Variants of a nanobody against a PDZ domain-containing protein

A phenylalanine near the end of a helix is the most distinctive residue of this site on the target, a PDZ domain-containing protein. The same helix presents a tyrosine, an aspartate and a lysine, and an adjoining loop adds leucines and accessible backbone. Nothing here has been assayed: the structures and all effects on binding are computed predictions.

The target sequence is: MSKVIQKKNHWITKVNDCLVIRGACRELNVDLRGGAEHGEFAYIGQVREDAVVYQDGKLCEGELLLEVEGLPVSGLPLYDILNVIKFCKDPVRLKTVRQAGSLEFSPGIDMKPA

The starting nanobody is: DVQLVESGGGLVQPGGSLRLSCAASGFTFSYLSMGWFRQAPGKEREFIGTIFSFGGREWYAVSEKGRFTISRDNSKNTLYLQMNSLRPEDTAVYYCARAGRSAPSGIHDYWGQGTLVTVSS

This is the structural model for those sequences.
């Protein structure tokens, strides 16, 4: 009897719900990148760790963006996603997922001069 | 030239309904998300919602509990706002706007001249 093949506990199912407070400056302090106009999924870029304020959860660079304010963002251009963020109230609700192998990306500078 | 021309405003009694139209020209309408705003006398402009270019999805910033519905007809280059159960506080100039394409601005880059909706007995 072969072992029952479980669906691997989907390591990509590490869905992260995050609430970000922008405050008076209305700055997310999290870079969003990609989007449908670039033929890419939307994802989290640089996080300004010294400025970002979380009410709950945390965002990490490289996470795929799944939803903003309950809106699925698949297929949307980045400017539409940013528009939703502009007009929503604090806290800004973001749902993300950690990509498989994202921790294997270079943690920073990878090249050294000869 | 990009042009957005709202129409369909007017005087309506409380509880009534009104459908606003926005005729668009000067750009490929189907490629761009479109939104509605309103400005009541003495108040700041308020975002109502957007309809996205892809997937027919909508997002509403104003919690009107389904009284307002945004739609579009890409074959007619026309954006619509259906307003039901109108109240006196809905009295405002209503504007359609094209979503801005400059990241990260989120600023609508073209606006219509507006159409006045007056809700009064």
């Amino acid at each position: 009897m072969s072992k029952v093949i479980q669906k691997k506990n989907h390591w990509i199912t590490k869905v992260n719900d995050c609430l970000v407070i922008r405050g008076a400056c209305r700055e997310l302090n999290v870079d969003l990148r990609g989007g449908a106009e670039h033929g890419e999924f939307a994802y989290i870029g640089q996080v300004r760790e010294d400025a970002v304020v979380y009410q709950d959860g945390k965002l990490c660079e490289g996470e795929l963006l799944l939803e903003v304010e309950g809106l699925p963002v698949s297929g949307l251009p980045l400017y539409d996603i940013l528009n939703v963020i502009k007009f929503c109230k604090d806290p800004v609700r973001l749902k993300t997922v950690r990509q498989a192998g994202s921790l294997e990306f270079s943690p920073g500078i990878d090249m050294k001069p000869a | 030239d990009v042009q957005l021309v709202e129409s369909g405003g007017g005087l309506v009694q409380p509880g009534g309904s009104l459908r606003l139209s926005c005729a668009a020209s000067g750009f490929t309408f189907s490629y761009l998300s479109m939104g509605w705003f309103r400005q009541a006398p003495g108040k700041e402009r308020e975002f109502i919602g957007t309809i996205f270019s892809f997937g027919g999805r909508e997002w509403y910033a104003v919690s009107e509990k389904g009284r307002f519905t945004i739609s579009r007809d890409n074959s007619k280059n026309t954006l619509y706002l259906q307003m039901n159960s109108l109240r006196p506080e809905d009295t405002a100039v209503y504007y359609c706007a094209r979503a801005g394409r400059s990241a990260p601005s989120g600023i609508h880059d073209y606006w219509g001249q507006g159409t006045l909706v007056t809700v009064s007995s």

Target F87 is surrounded by the binder's framework residues F37 and F47, W59 from CDR2 and H108 from CDR3. CDR2 also covers the target loop, while CDR3 lies along the helix. Below, target residues are always identified as such, and all others belong to the binder.

We begin with G100L, at a CDR3 glycine that only grazes target Y79. In the model, it appears to compromise binding relative to the start. The leucine merely brushes target Y79 and N83, so it probably adds bulk to the loop without burying much useful surface.

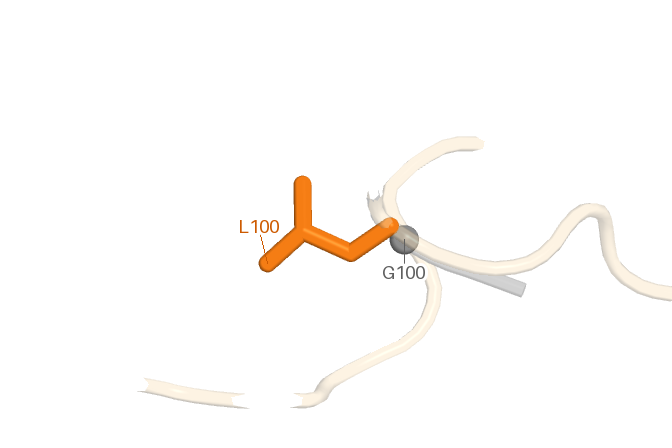
G100L is shown with the old residue in gray and the new in orange; target residues, blue in the close-ups, are too distant to be drawn here. Here and below, any dashes link polar atoms that lie close in one sampled model; a bond that most other predictions lack is treated as absent in the text.

Next is I107E, at a CDR3 isoleucine in light contact with target K86. The prediction is enhanced binding, and this becomes the running best. The glutamate forms a salt bridge with that lysine, and the binder's G106 backbone gains a hydrogen bond to target N83. An opposite charge seems to suit the lysine better than a hydrocarbon does.

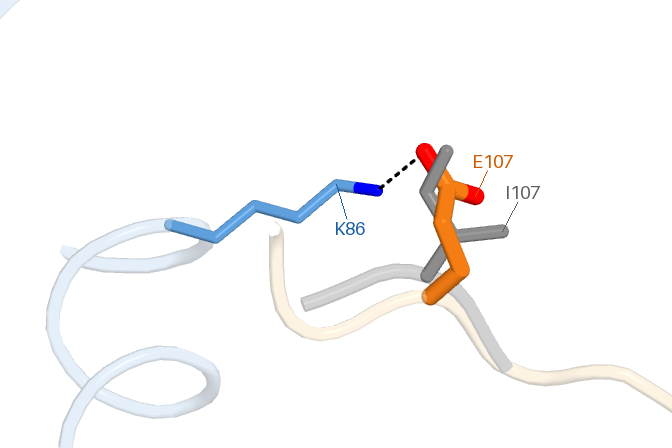
I107E is shown with target K86.

F52H/R101S changes a CDR2 ring that rests on target L71, L76, D80 and V84, and a CDR3 arginine that lies against target Y79. Compared with the running best, its predicted binding is judged far worse. The model cannot place this binder reliably. A polar histidine may suit that largely hydrophobic patch poorly, but this variant alone cannot separate the two replacements.

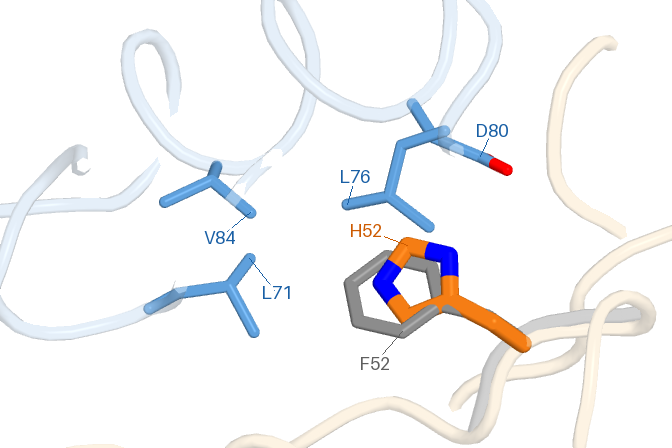
F52H is laid onto the earlier design's pose, with target L71, L76, D80 and V84.

F54S removes a CDR2 ring that, in the running best, leans on target L76 and P77. It leaves the binder about as potent in modelled binding, and is not kept. The serine just skims target G75 and L76, suggesting that the ring's contact is peripheral.

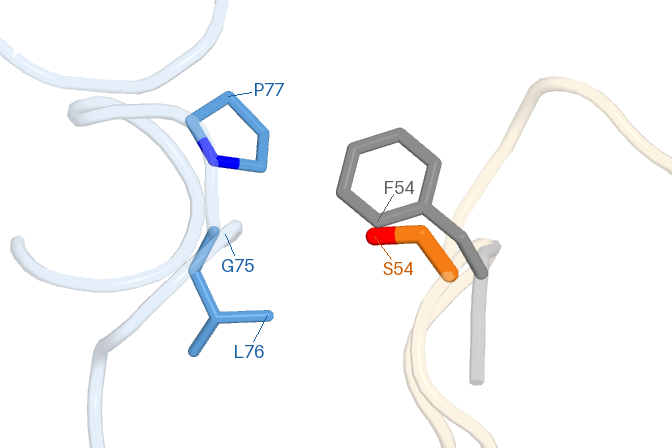
F54S is shown with target G75, L76 and P77.

R101S now comes alone, shortening the side chain beside target Y79. Predicted affinity turns out essentially unchanged, and arginine stays. Serine still meets the tyrosine, so neither length nor charge seems necessary. This also points to F52H as the likely cause of the earlier pair's large loss.

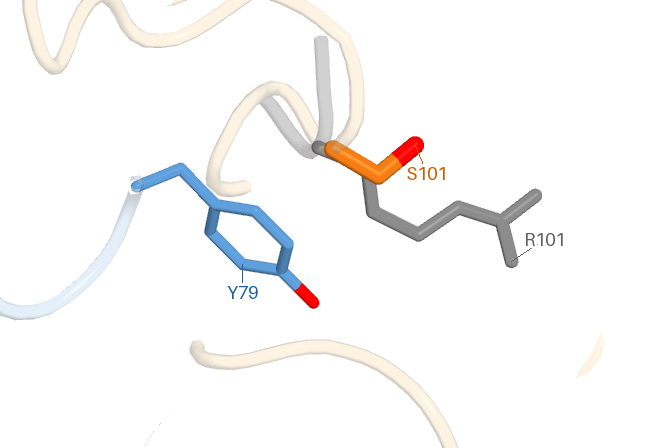
R101S is shown with target Y79.

W59D/R101Y replaces the tryptophan spanning target E69, L71, V84, F87 and C88, along with the arginine on target Y79. By the calculation, the pair appears to compromise binding severely, and no dependable pose emerges. Aspartate would give up a broad nonpolar surface and put negative charge near target E69, though the tyrosine could also be responsible.

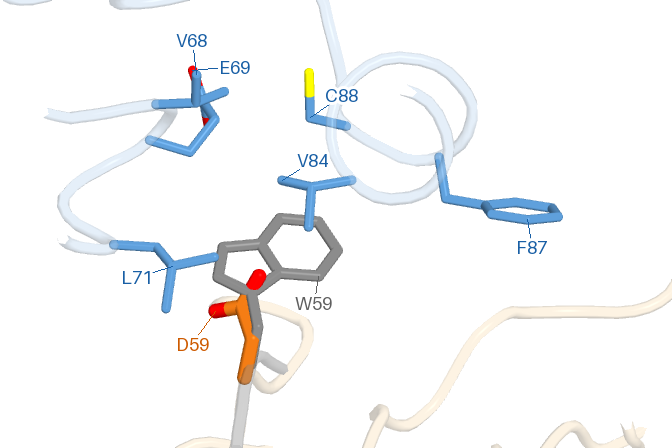
W59D is laid onto the earlier design's pose, with target V68, E69, L71, V84, F87 and C88.

Consider G106K, at the glycine whose backbone hydrogen-bonds to target N83. The prediction is reduced binding. The lysine finds no stable partner, the backbone bond goes, and the binder loses both E107's salt bridge and W59's contact with target F87. In exchange, D109 pairs with target K86 and W59 hydrogen-bonds to the backbone of target E69. A side chain here seems to shift the interface into a less favorable arrangement.

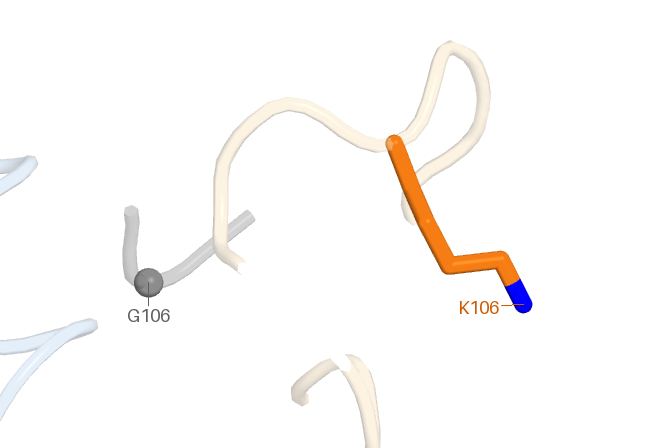
G106K is shown with the old binder laid onto the new pose and no target residue near enough to draw.

R101K exchanges the arginine against target Y79 for another long, positive residue. Set against the running best, its computed binding is judged equivalent, and it is not carried forward. Lysine keeps the tyrosine contact, as serine does, so the guanidinium group seems to add little.

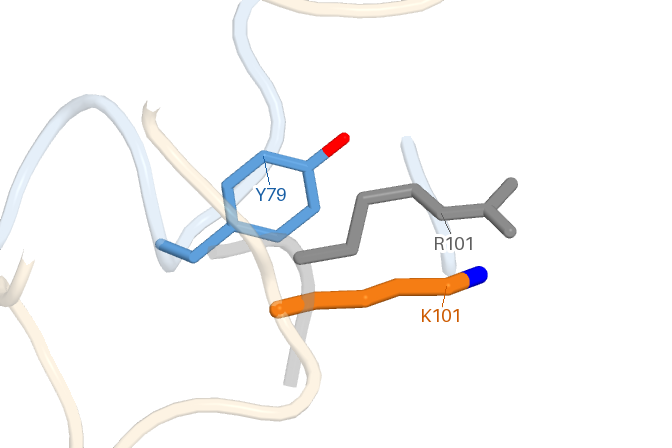
R101K is shown with target Y79.

S33R/R101Y alters the CDR1 serine that hydrogen-bonds to target D80, plus the arginine beside target Y79. The pair renders the binder far less potent in predicted binding, and its placement becomes uncertain. Arginine could in principle pair with the aspartate, but may be too long for a space that serine already bridges. Again, the tyrosine's share cannot be separated out.

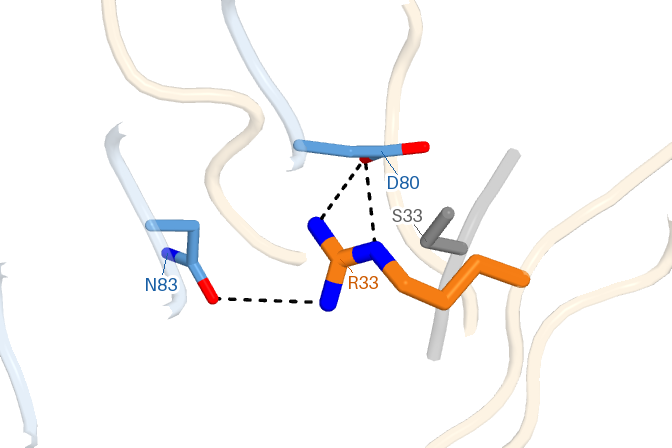
S33R is shown with target D80 and N83.

G100T/S105G changes two CDR3 residues that lightly touch target Y79 and K86, respectively. Modelled affinity turns out higher, and both replacements join I107E in the running best. T100 still only grazes target Y79, G105 skims target Y79, L82, N83 and K86, and the G106 backbone bond to target N83 is lost. These contacts do not readily explain the gain. Moving the glycine may let the loop settle better along the helix, but neither replacement can be credited alone.

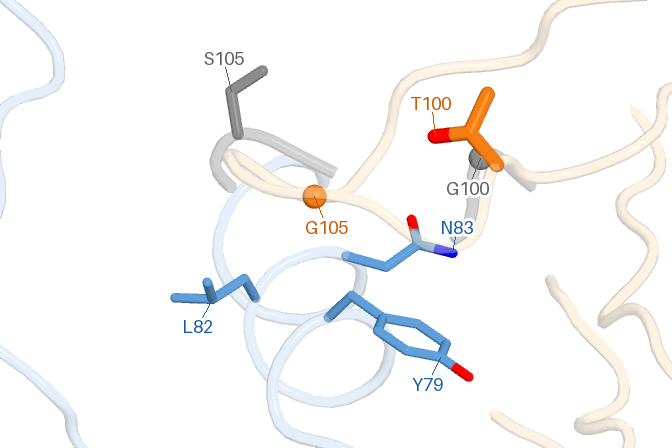
S105G and G100T are shown with target Y79, L82 and N83.

L32Y changes a CDR1 leucine that has no persistent contact with the target. In the model, it appears to boost binding, and it is carried forward. The tyrosine makes no lasting contact either, although the binder's R57 now rests against target L71. The effect is presumably indirect, perhaps through support of the neighboring loops.

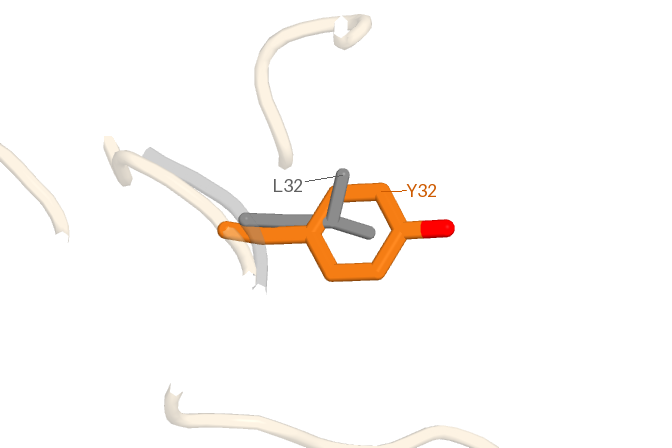
L32Y is shown with no target residue near enough to draw.

Then comes G106H, at a glycine that now brushes target Y79, N83, K86 and F87. The predicted effect is weaker binding, and the histidine holds no consistent contact. Since lysine also loses here, this part of CDR3 probably depends on glycine's small size or backbone freedom.

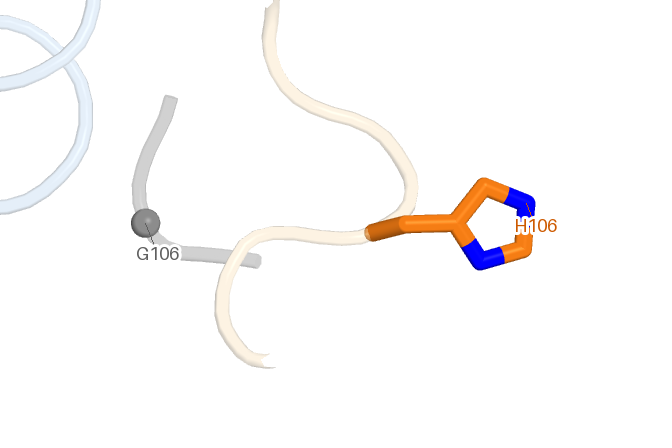
G106H is shown with the old binder laid onto the new pose and no target residue within drawing distance.

F54S is tried on the updated running best, where the ring lies over target G75. Its predicted binding is judged about equal, and phenylalanine stays. Serine again sits lightly by target G75 and L76. The same result in two backgrounds suggests that this ring is dispensable.

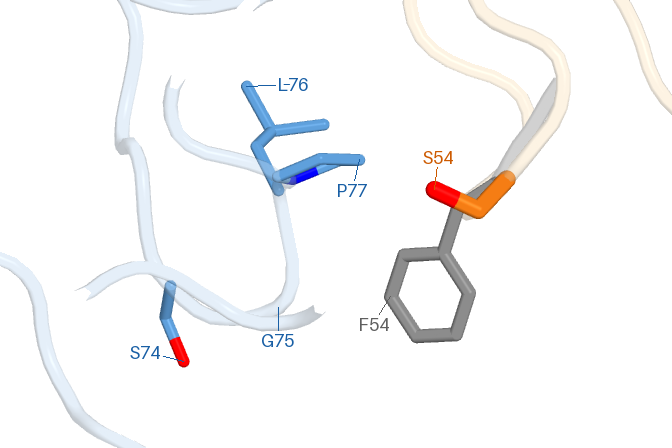
F54S is shown with target S74, G75, L76 and P77.

S102K/G105L replaces a CDR3 serine that grazes target Y79 and the glycine that skims target Y79, L82, N83 and K86. Together they are predicted to render the binder less potent. K102 has no settled partner, while L105 nestles against target Y79 and L82. G106 regains its bond to target N83 and E107 presses against target K86, but F54 loses target G75 and R57 loses target L71. Closer contact in CDR3 may come at the expense of CDR2, though either replacement could be the cause.

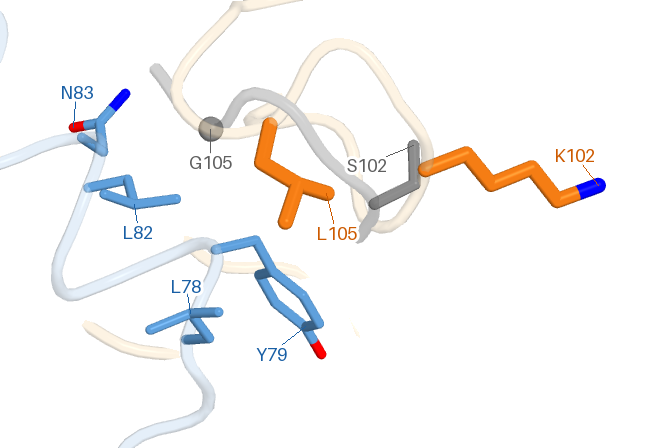
G105L and S102K are shown with target L78, Y79, L82 and N83.

S33H/F54N changes the serine bonded to target D80 and the ring over target G75. Expected affinity turns out far lower, with no trustworthy pose to inspect. Because position 54 tolerates serine, crowding at 33 is the likelier explanation, but neither replacement is tested alone.

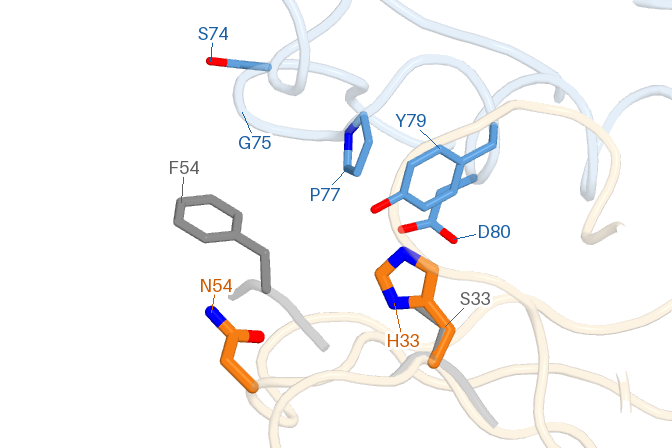
F54N and S33H are laid onto the earlier design's pose, with target S74, G75, P77, Y79 and D80.

R101F puts an aromatic ring in place of the arginine against target Y79. By the calculation, it appears to compromise binding badly. Phenylalanine still lies against the tyrosine, so the contacts do not explain the loss. A rigid, bulky ring may be harder for the loop to accommodate than small serine or flexible lysine and arginine. If so, R101Y may have contributed to the losses seen with W59D and S33R.

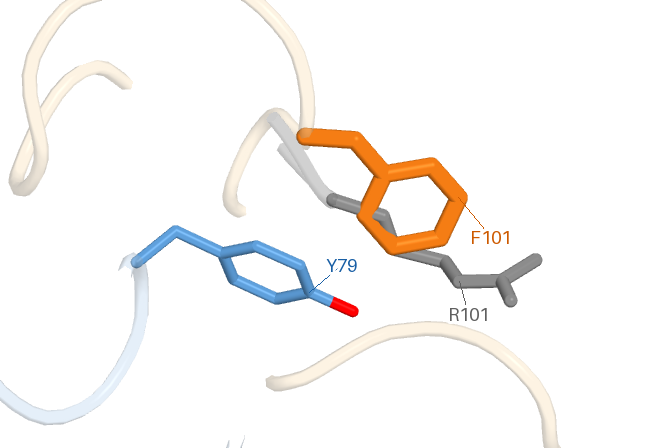
R101F is shown with target Y79.

The best design overall is L32Y/G100T/S105G/I107E, which has a confidently modelled interface and is predicted to bind far better than the start.

Its sequence is: DVQLVESGGGLVQPGGSLRLSCAASGFTFSYYSMGWFRQAPGKEREFIGTIFSFGGREWYAVSEKGRFTISRDNSKNTLYLQMNSLRPEDTAVYYCARATRSAPGGEHDYWGQGTLVTVSS

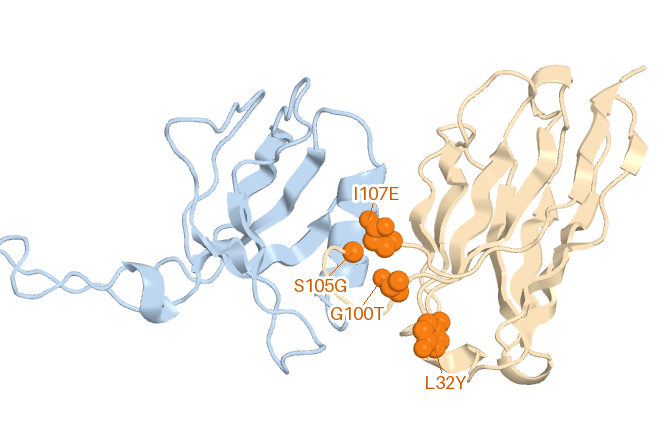
The final complex is shown with the target in pale blue, the binder in pale orange and the side chains that differ from the start as orange spheres.

For this target, the predictions favor aromatic cover over the hydrophobic patch: F37, F47, W59 and H108 around target F87, and F52 across target L71, L76 and V84. The evidence is clearest for F52, since W59 is changed only in an ambiguous pair and the others are never varied. Around that core, the models favor a small hydrogen-bonding residue at 33 for target D80 and an acidic one at 107 for target K86. R57, also unvaried, hydrogen-bonds to the backbone of target P72 and S74.

The predictions also favor several residues with little direct contact: tyrosine at 32, glycine at 106, and threonine at 100 together with glycine at 105. Position 54 accepts serine, and 101 accepts arginine, lysine or serine. They argue against phenylalanine at 101, leucine at 100 and large side chains at 106. Less certainly, because the evidence comes from paired replacements, they also argue against polar residues at 52 or 59, tyrosine at 101, and added bulk at 33, 102 or 105.